# Mutating a minibinder against a DUF5678 protein

The target is a DUF5678 domain-containing protein from Acidobacteriota. Its binding site combines helices and strands, offering aromatic side chains, exposed backbone and charged residues. All structures and binding outcomes here come from computational prediction, not measurement.

Target sequence: MATLEQIINEARALTPAERRRLHQVLERELEQPAPAKESKPAYPTHEQERAWLEAHRDEYLGEWVALDGDRLLAHGPDARKVYEAARAKGVEAPFVERVQPKVDAFMGGWL

Starting 74-residue binder: SGRLRRLIERFFRIFPRYMRERTERDLMALFSILDQVLERDAFWDAFQRKPLPNHSDVLYVISLFRIWKRRNGQ

At the start, binder helix 3 rests on target W64, A79 and R80. Helix 4 runs from the target strand around V96, past Y83, to the target's N-terminal region, which helices 1 and 2 also touch. Each mutant is compared with the parent sequence, the best design so far.

## L27Y and Q48V

Problem: Would L27Y with Q48V help or hurt the predicted interaction?

Solution: Neither, really, so the parent sequence stays. Binder position 27 loses target H23. V48 keeps target W64 and trades a hydrogen bond to the A79 backbone for one from its own backbone to R98, so gains and losses may cancel.

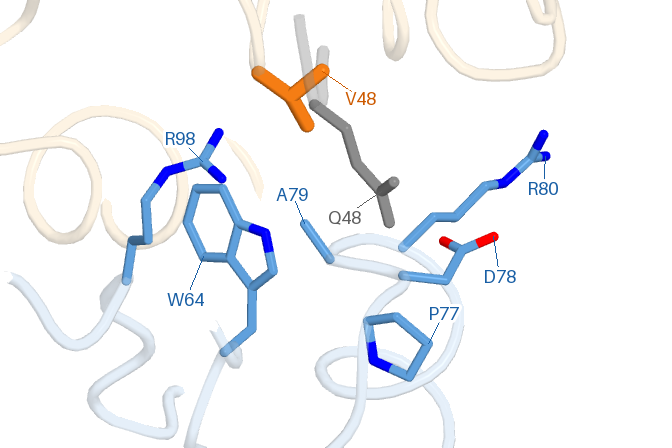
Q48V near target W64, A79 and R98, with the old side chain gray, the new one orange and target residues blue. These views use one predicted model apiece and draw its polar contacts as dashes; the text goes by what most predictions agree on, which may be fewer bonds.

## S63A

Problem: How does predicted affinity change with S63A?

Solution: It rises, and S63A is carried forward. Alanine gives up serine's hydrogen bonds to target Y83 and the E92 backbone. The binder shifts, however: its W44 reaches target Y83, and its S56 adds a hydrogen bond to the target V96 backbone. This repositioning may outweigh the losses.

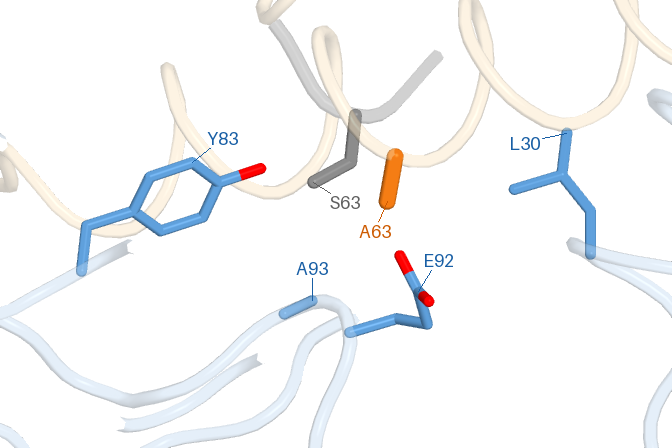
S63A beside target L30, Y83, E92 and A93.

## R17F and E39Q

Problem: What's the binding verdict on R17F with E39Q?

Solution: Unfavorable: predicted binding is far weaker, and both are dropped. No reliable complex emerges. Glutamine cannot keep binder E39's salt bridge to target R80, a plausible cost, but replacing the noncontacting R17 could also matter.

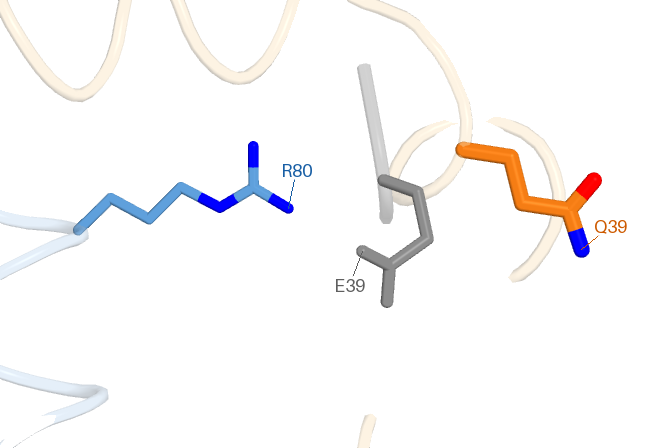
E39Q overlaid on the parent pose near target R80.

## R22Y

Problem: Is R22Y expected to help or hurt?

Solution: Hurt, badly, so arginine stays. Binder R22 only grazes target Y43, and the mutant cannot be placed with confidence. So light a contact does not explain the loss.

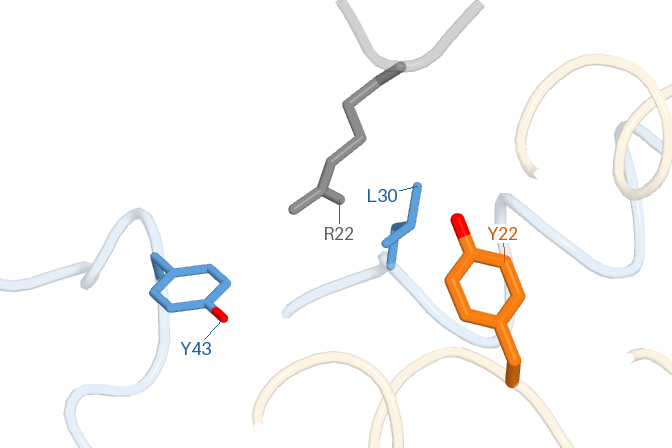
R22Y overlaid on the parent pose near target L30 and Y43.

## D26E and W68E

Problem: What happens to predicted affinity with D26E and W68E?

Solution: It falls steeply, and neither is kept. Neither position holds a steady target contact in the parent sequence, and the mutant's placement is uncertain. Swapping a large aromatic for a charge might disturb the binder's own fold.

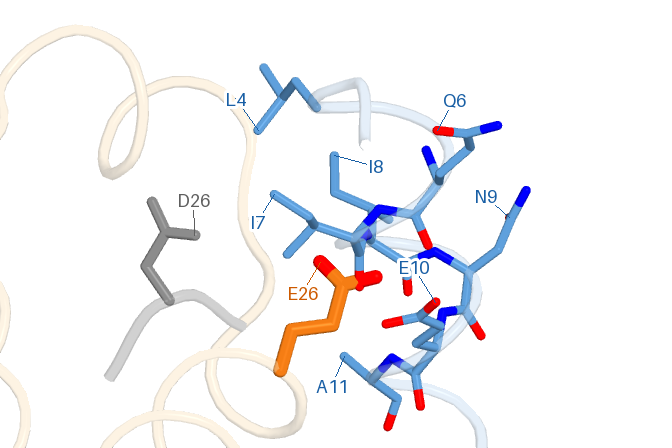
D26E overlaid on the parent pose near target L4, I7 and I8.

## A46Y and F47L

Problem: What's the verdict on A46Y with F47L?

Solution: Favorable: predicted binding is stronger, and both join the parent sequence. Binder F47's packing against target W64 and A79 disappears, and neither new residue makes a lasting contact. The benefit may be indirect, since a shift brings binder F15, P16 and M19 onto target W110.

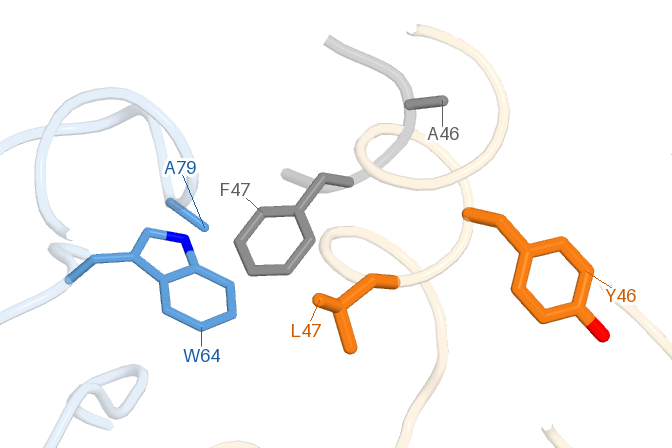
F47L and A46Y with target W64 and A79.

## Q48D

Problem: Would Q48D help or hurt the modelled interaction?

Solution: Hurt, greatly, so glutamine stays. Binder Q48 lies against target W64 and hydrogen-bonds to the P77 and A79 backbone. Aspartate forms hydrogen bonds too, but loses P77 and puts negative charge beside target D78, a likely source of repulsion. The contacts with target W110 also go.

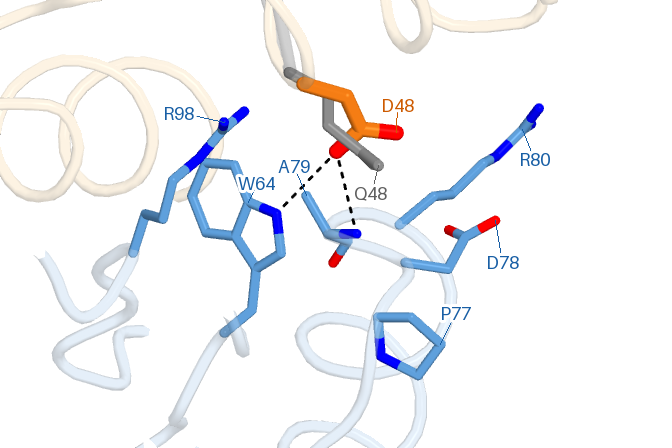
Q48D among target W64, P77, D78 and A79.

## Q48F and D57Y

Problem: How does predicted affinity respond to Q48F with D57Y?

Solution: It falls, and both are discarded. In a different pose, binder F48 touches target W64, A79 and R80 without glutamine's hydrogen bonds. Binder Y57 replaces hydrogen bonds to target Y43 and W110 with one to the P44 backbone, while resting on Y43 and H46. Added aromatic surface apparently fails to repay the lost polar contacts.

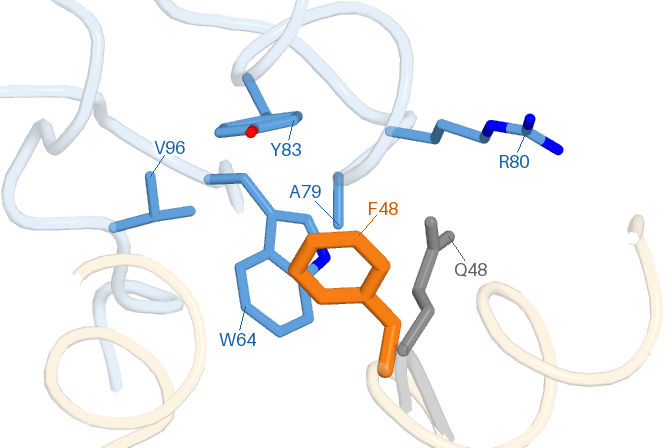
Q48F near target W64, A79 and R80, with the old binder overlaid on the new pose.

## L59F and A63S

Problem: What's the binding verdict on L59F with A63S?

Solution: Favorable: computed binding strengthens, making this the parent sequence. Binder F59 keeps target Y83 and V96 and also reaches W64, plausibly fitting this aromatic patch more fully. The restored S63 again hydrogen-bonds to target Y83 and the E92 backbone. Either mutation may contribute, and the gain comes despite lost packing on target W110.

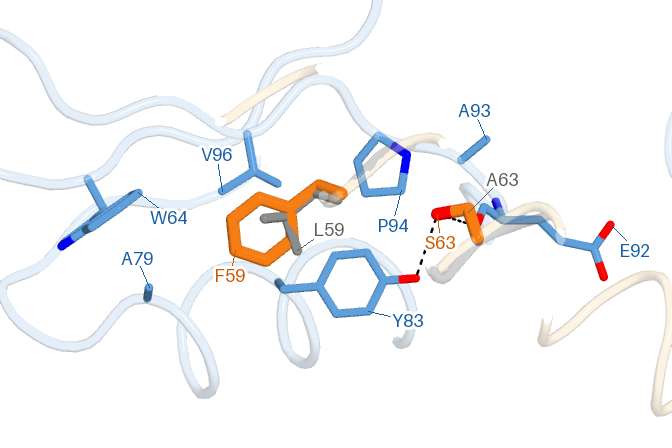
L59F and A63S near target W64, Y83, E92 and V96, with the old binder overlaid on the new pose.

## E24D and L27W

Problem: Would E24D with L27W help or hurt predicted binding?

Solution: Neither, and the parent sequence stands. From positions that previously made little or no contact, D24 forms a salt bridge with target R19, and W27 leans on target L22 and H23. Extra contacts do not guarantee improvement.

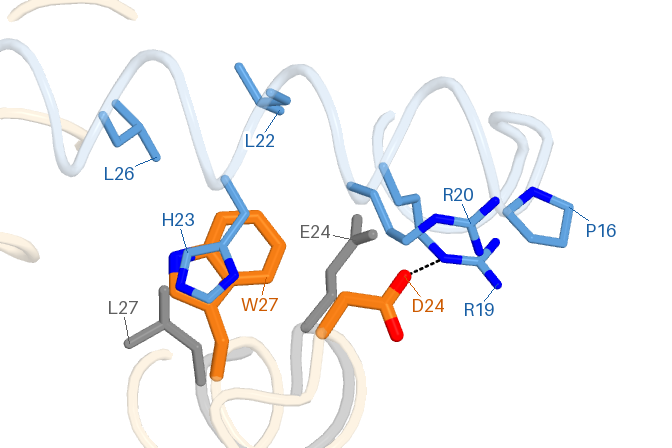
E24D and L27W near target R19, L22 and H23, with the old binder overlaid on the new pose.

## Y60N and R71Q

Problem: How does predicted affinity change with Y60N and R71Q?

Solution: It holds steady, and neither is adopted. Binder position 60 loses its packing against target P44, while the previously free position 71 just brushes target V25. The tyrosine contact seems dispensable.

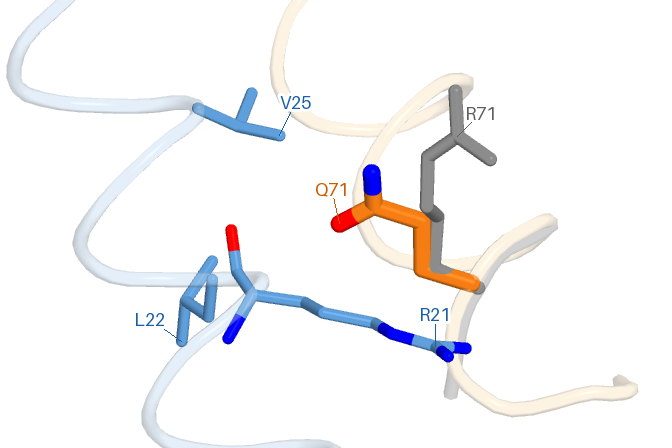
R71Q near target R21, L22 and V25, with the old binder overlaid on the new pose.

## M28E and Q48L

Problem: What's the verdict on M28E with Q48L?

Solution: Unfavorable: predicted binding weakens, and both are dropped. Binder L48 still touches target W64, but its side chain cannot hydrogen-bond to the P77 and A79 backbone. That is a likely cost, although M28E also adds a charge and removes a faint contact with target R12.

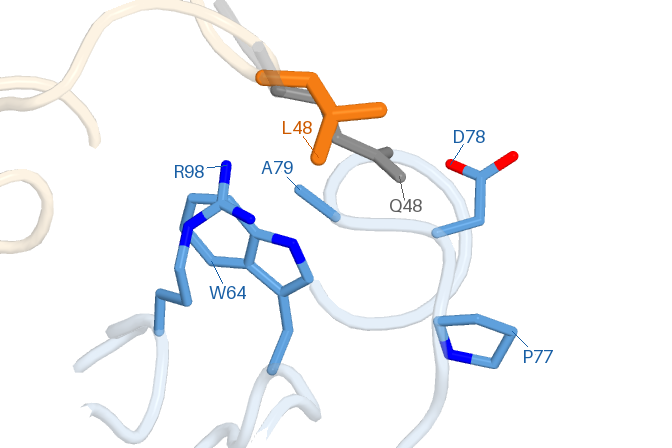
Q48L beside target W64, P77, A79 and R98.

## R70M

Problem: Is R70M predicted to help or hurt?

Solution: Neither, really, so arginine remains. Its salt bridge with target E92 gives way to a glancing methionine contact. Surface ion pairs often contribute little because water competes for both charges, which may apply here.

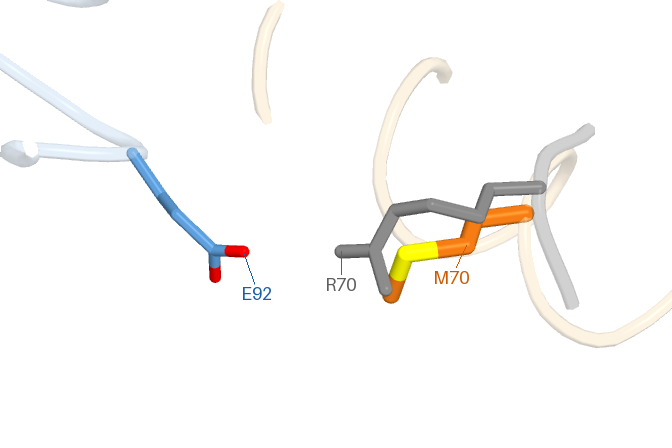
R70M beside target E92.

## Y18N and F59L

Problem: What happens to predicted affinity with Y18N and F59L?

Solution: It drops sharply, and the parent sequence stays. The binder sits differently, with L59 keeping target V96 but losing W64 and Y83. Binder position 18 has no steady contact before or after, yet could affect the fold, so the blame cannot be assigned.

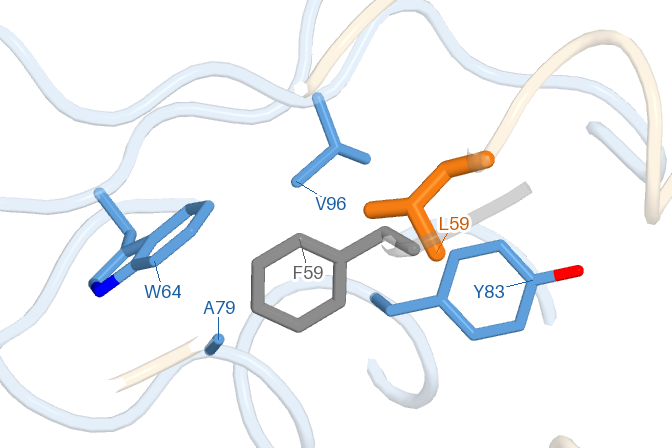
F59L among target W64, A79, Y83 and V96.

## I62K and R66L

Problem: What's the binding verdict on I62K with R66L?

Solution: Unfavorable: far weaker binding is predicted, and both are rejected. The mutant has no dependable pose. In the parent sequence both residues rest on target Y83, and binder R66 also touches target R87 and pairs with E84. Putting lysine in a packed position, losing arginine's contacts, or both could be responsible.

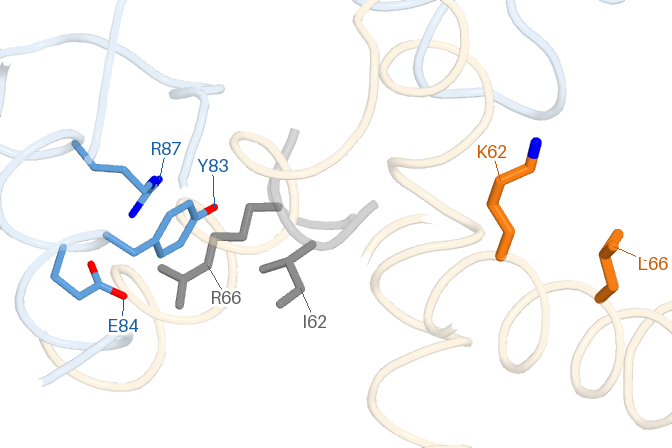
R66L and I62K overlaid on the parent pose near target Y83, E84 and R87.

## R40E and R66E

Problem: Would R40E with R66E help or hurt the computed interaction?

Solution: Neither, so they are not carried forward. Binder position 40 remains out of contact. E66 loses the salt bridge to target E84 and the packing on Y83, but still touches R87. This tolerance suggests, without proving, that I62K is the costlier mutation in the previous mutant.

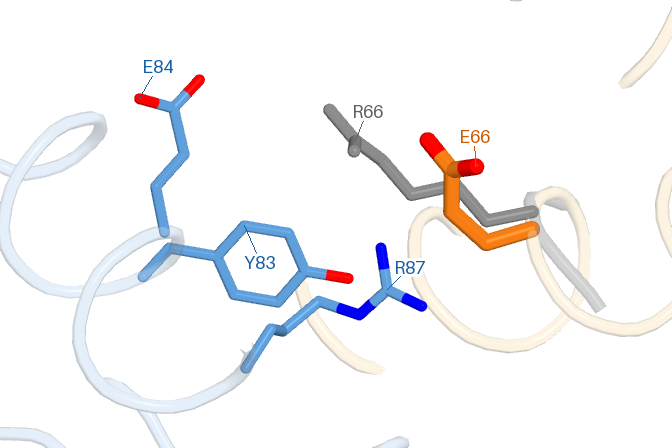
R66E beside target Y83, E84 and R87.

## A42E and F59L

Problem: How does predicted affinity respond to A42E with F59L?

Solution: It holds steady, leaving the parent sequence unchanged. Binder position 42 makes no steady contact either way. L59 loses target W64 but here keeps both Y83 and V96. Leucine can evidently serve, so the sharp drop with Y18N and F59L may reflect Y18N or the combination.

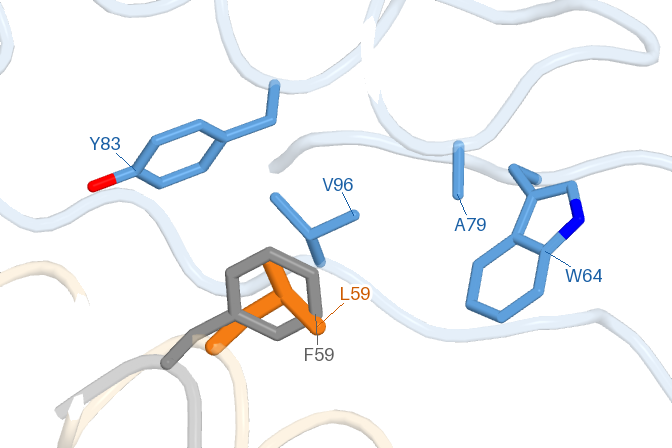
F59L with target W64, A79, Y83 and V96.

## What this target wants

The best design comes from the L59F and A63S mutant and is predicted to bind far better than the start. With position 63 back to serine, its net mutations are A46Y, F47L and L59F.

Final sequence: SGRLRRLIERFFRIFPRYMRERTERDLMALFSILDQVLERDAFWDYLQRKPLPNHSDVFYVISLFRIWKRRNGQ

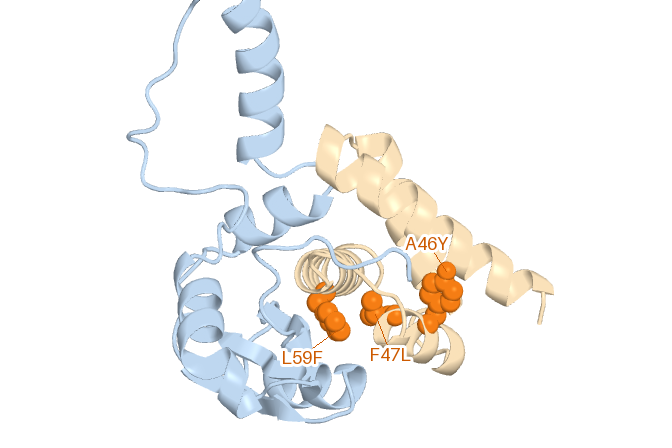
The final complex, with the target pale blue, the binder pale orange and side chains that differ from the start as orange spheres.

The predictions favor covering target W64, Y83 and V96 with aromatic or hydrophobic side chains, here binder W44, H55, F59 and I62, with leucine tolerable at 59 in one pairing. Alongside them, binder H55 and S56 hydrogen-bond to the target strand at V96 and E97. Position 63 suits a small residue, with alanine and serine each part of an improvement. Binder Y46 and L47 are favored as a pair, without direct contacts.

At binder position 48, the predictions favor glutamine, which both packs against target W64 and hydrogen-bonds to nearby backbone. They argue against aspartate beside target D78. Phenylalanine and leucine also appear in poorer double mutants, while valine appears in a neutral one.

The predictions also support keeping binder R22 and, less certainly, E39 opposite target R80, and avoiding a charge at binder positions 62 and 68. The salt bridges from binder R66 and R70 look replaceable, and added contacts with target R19, L22 and H23 bring no predicted gain.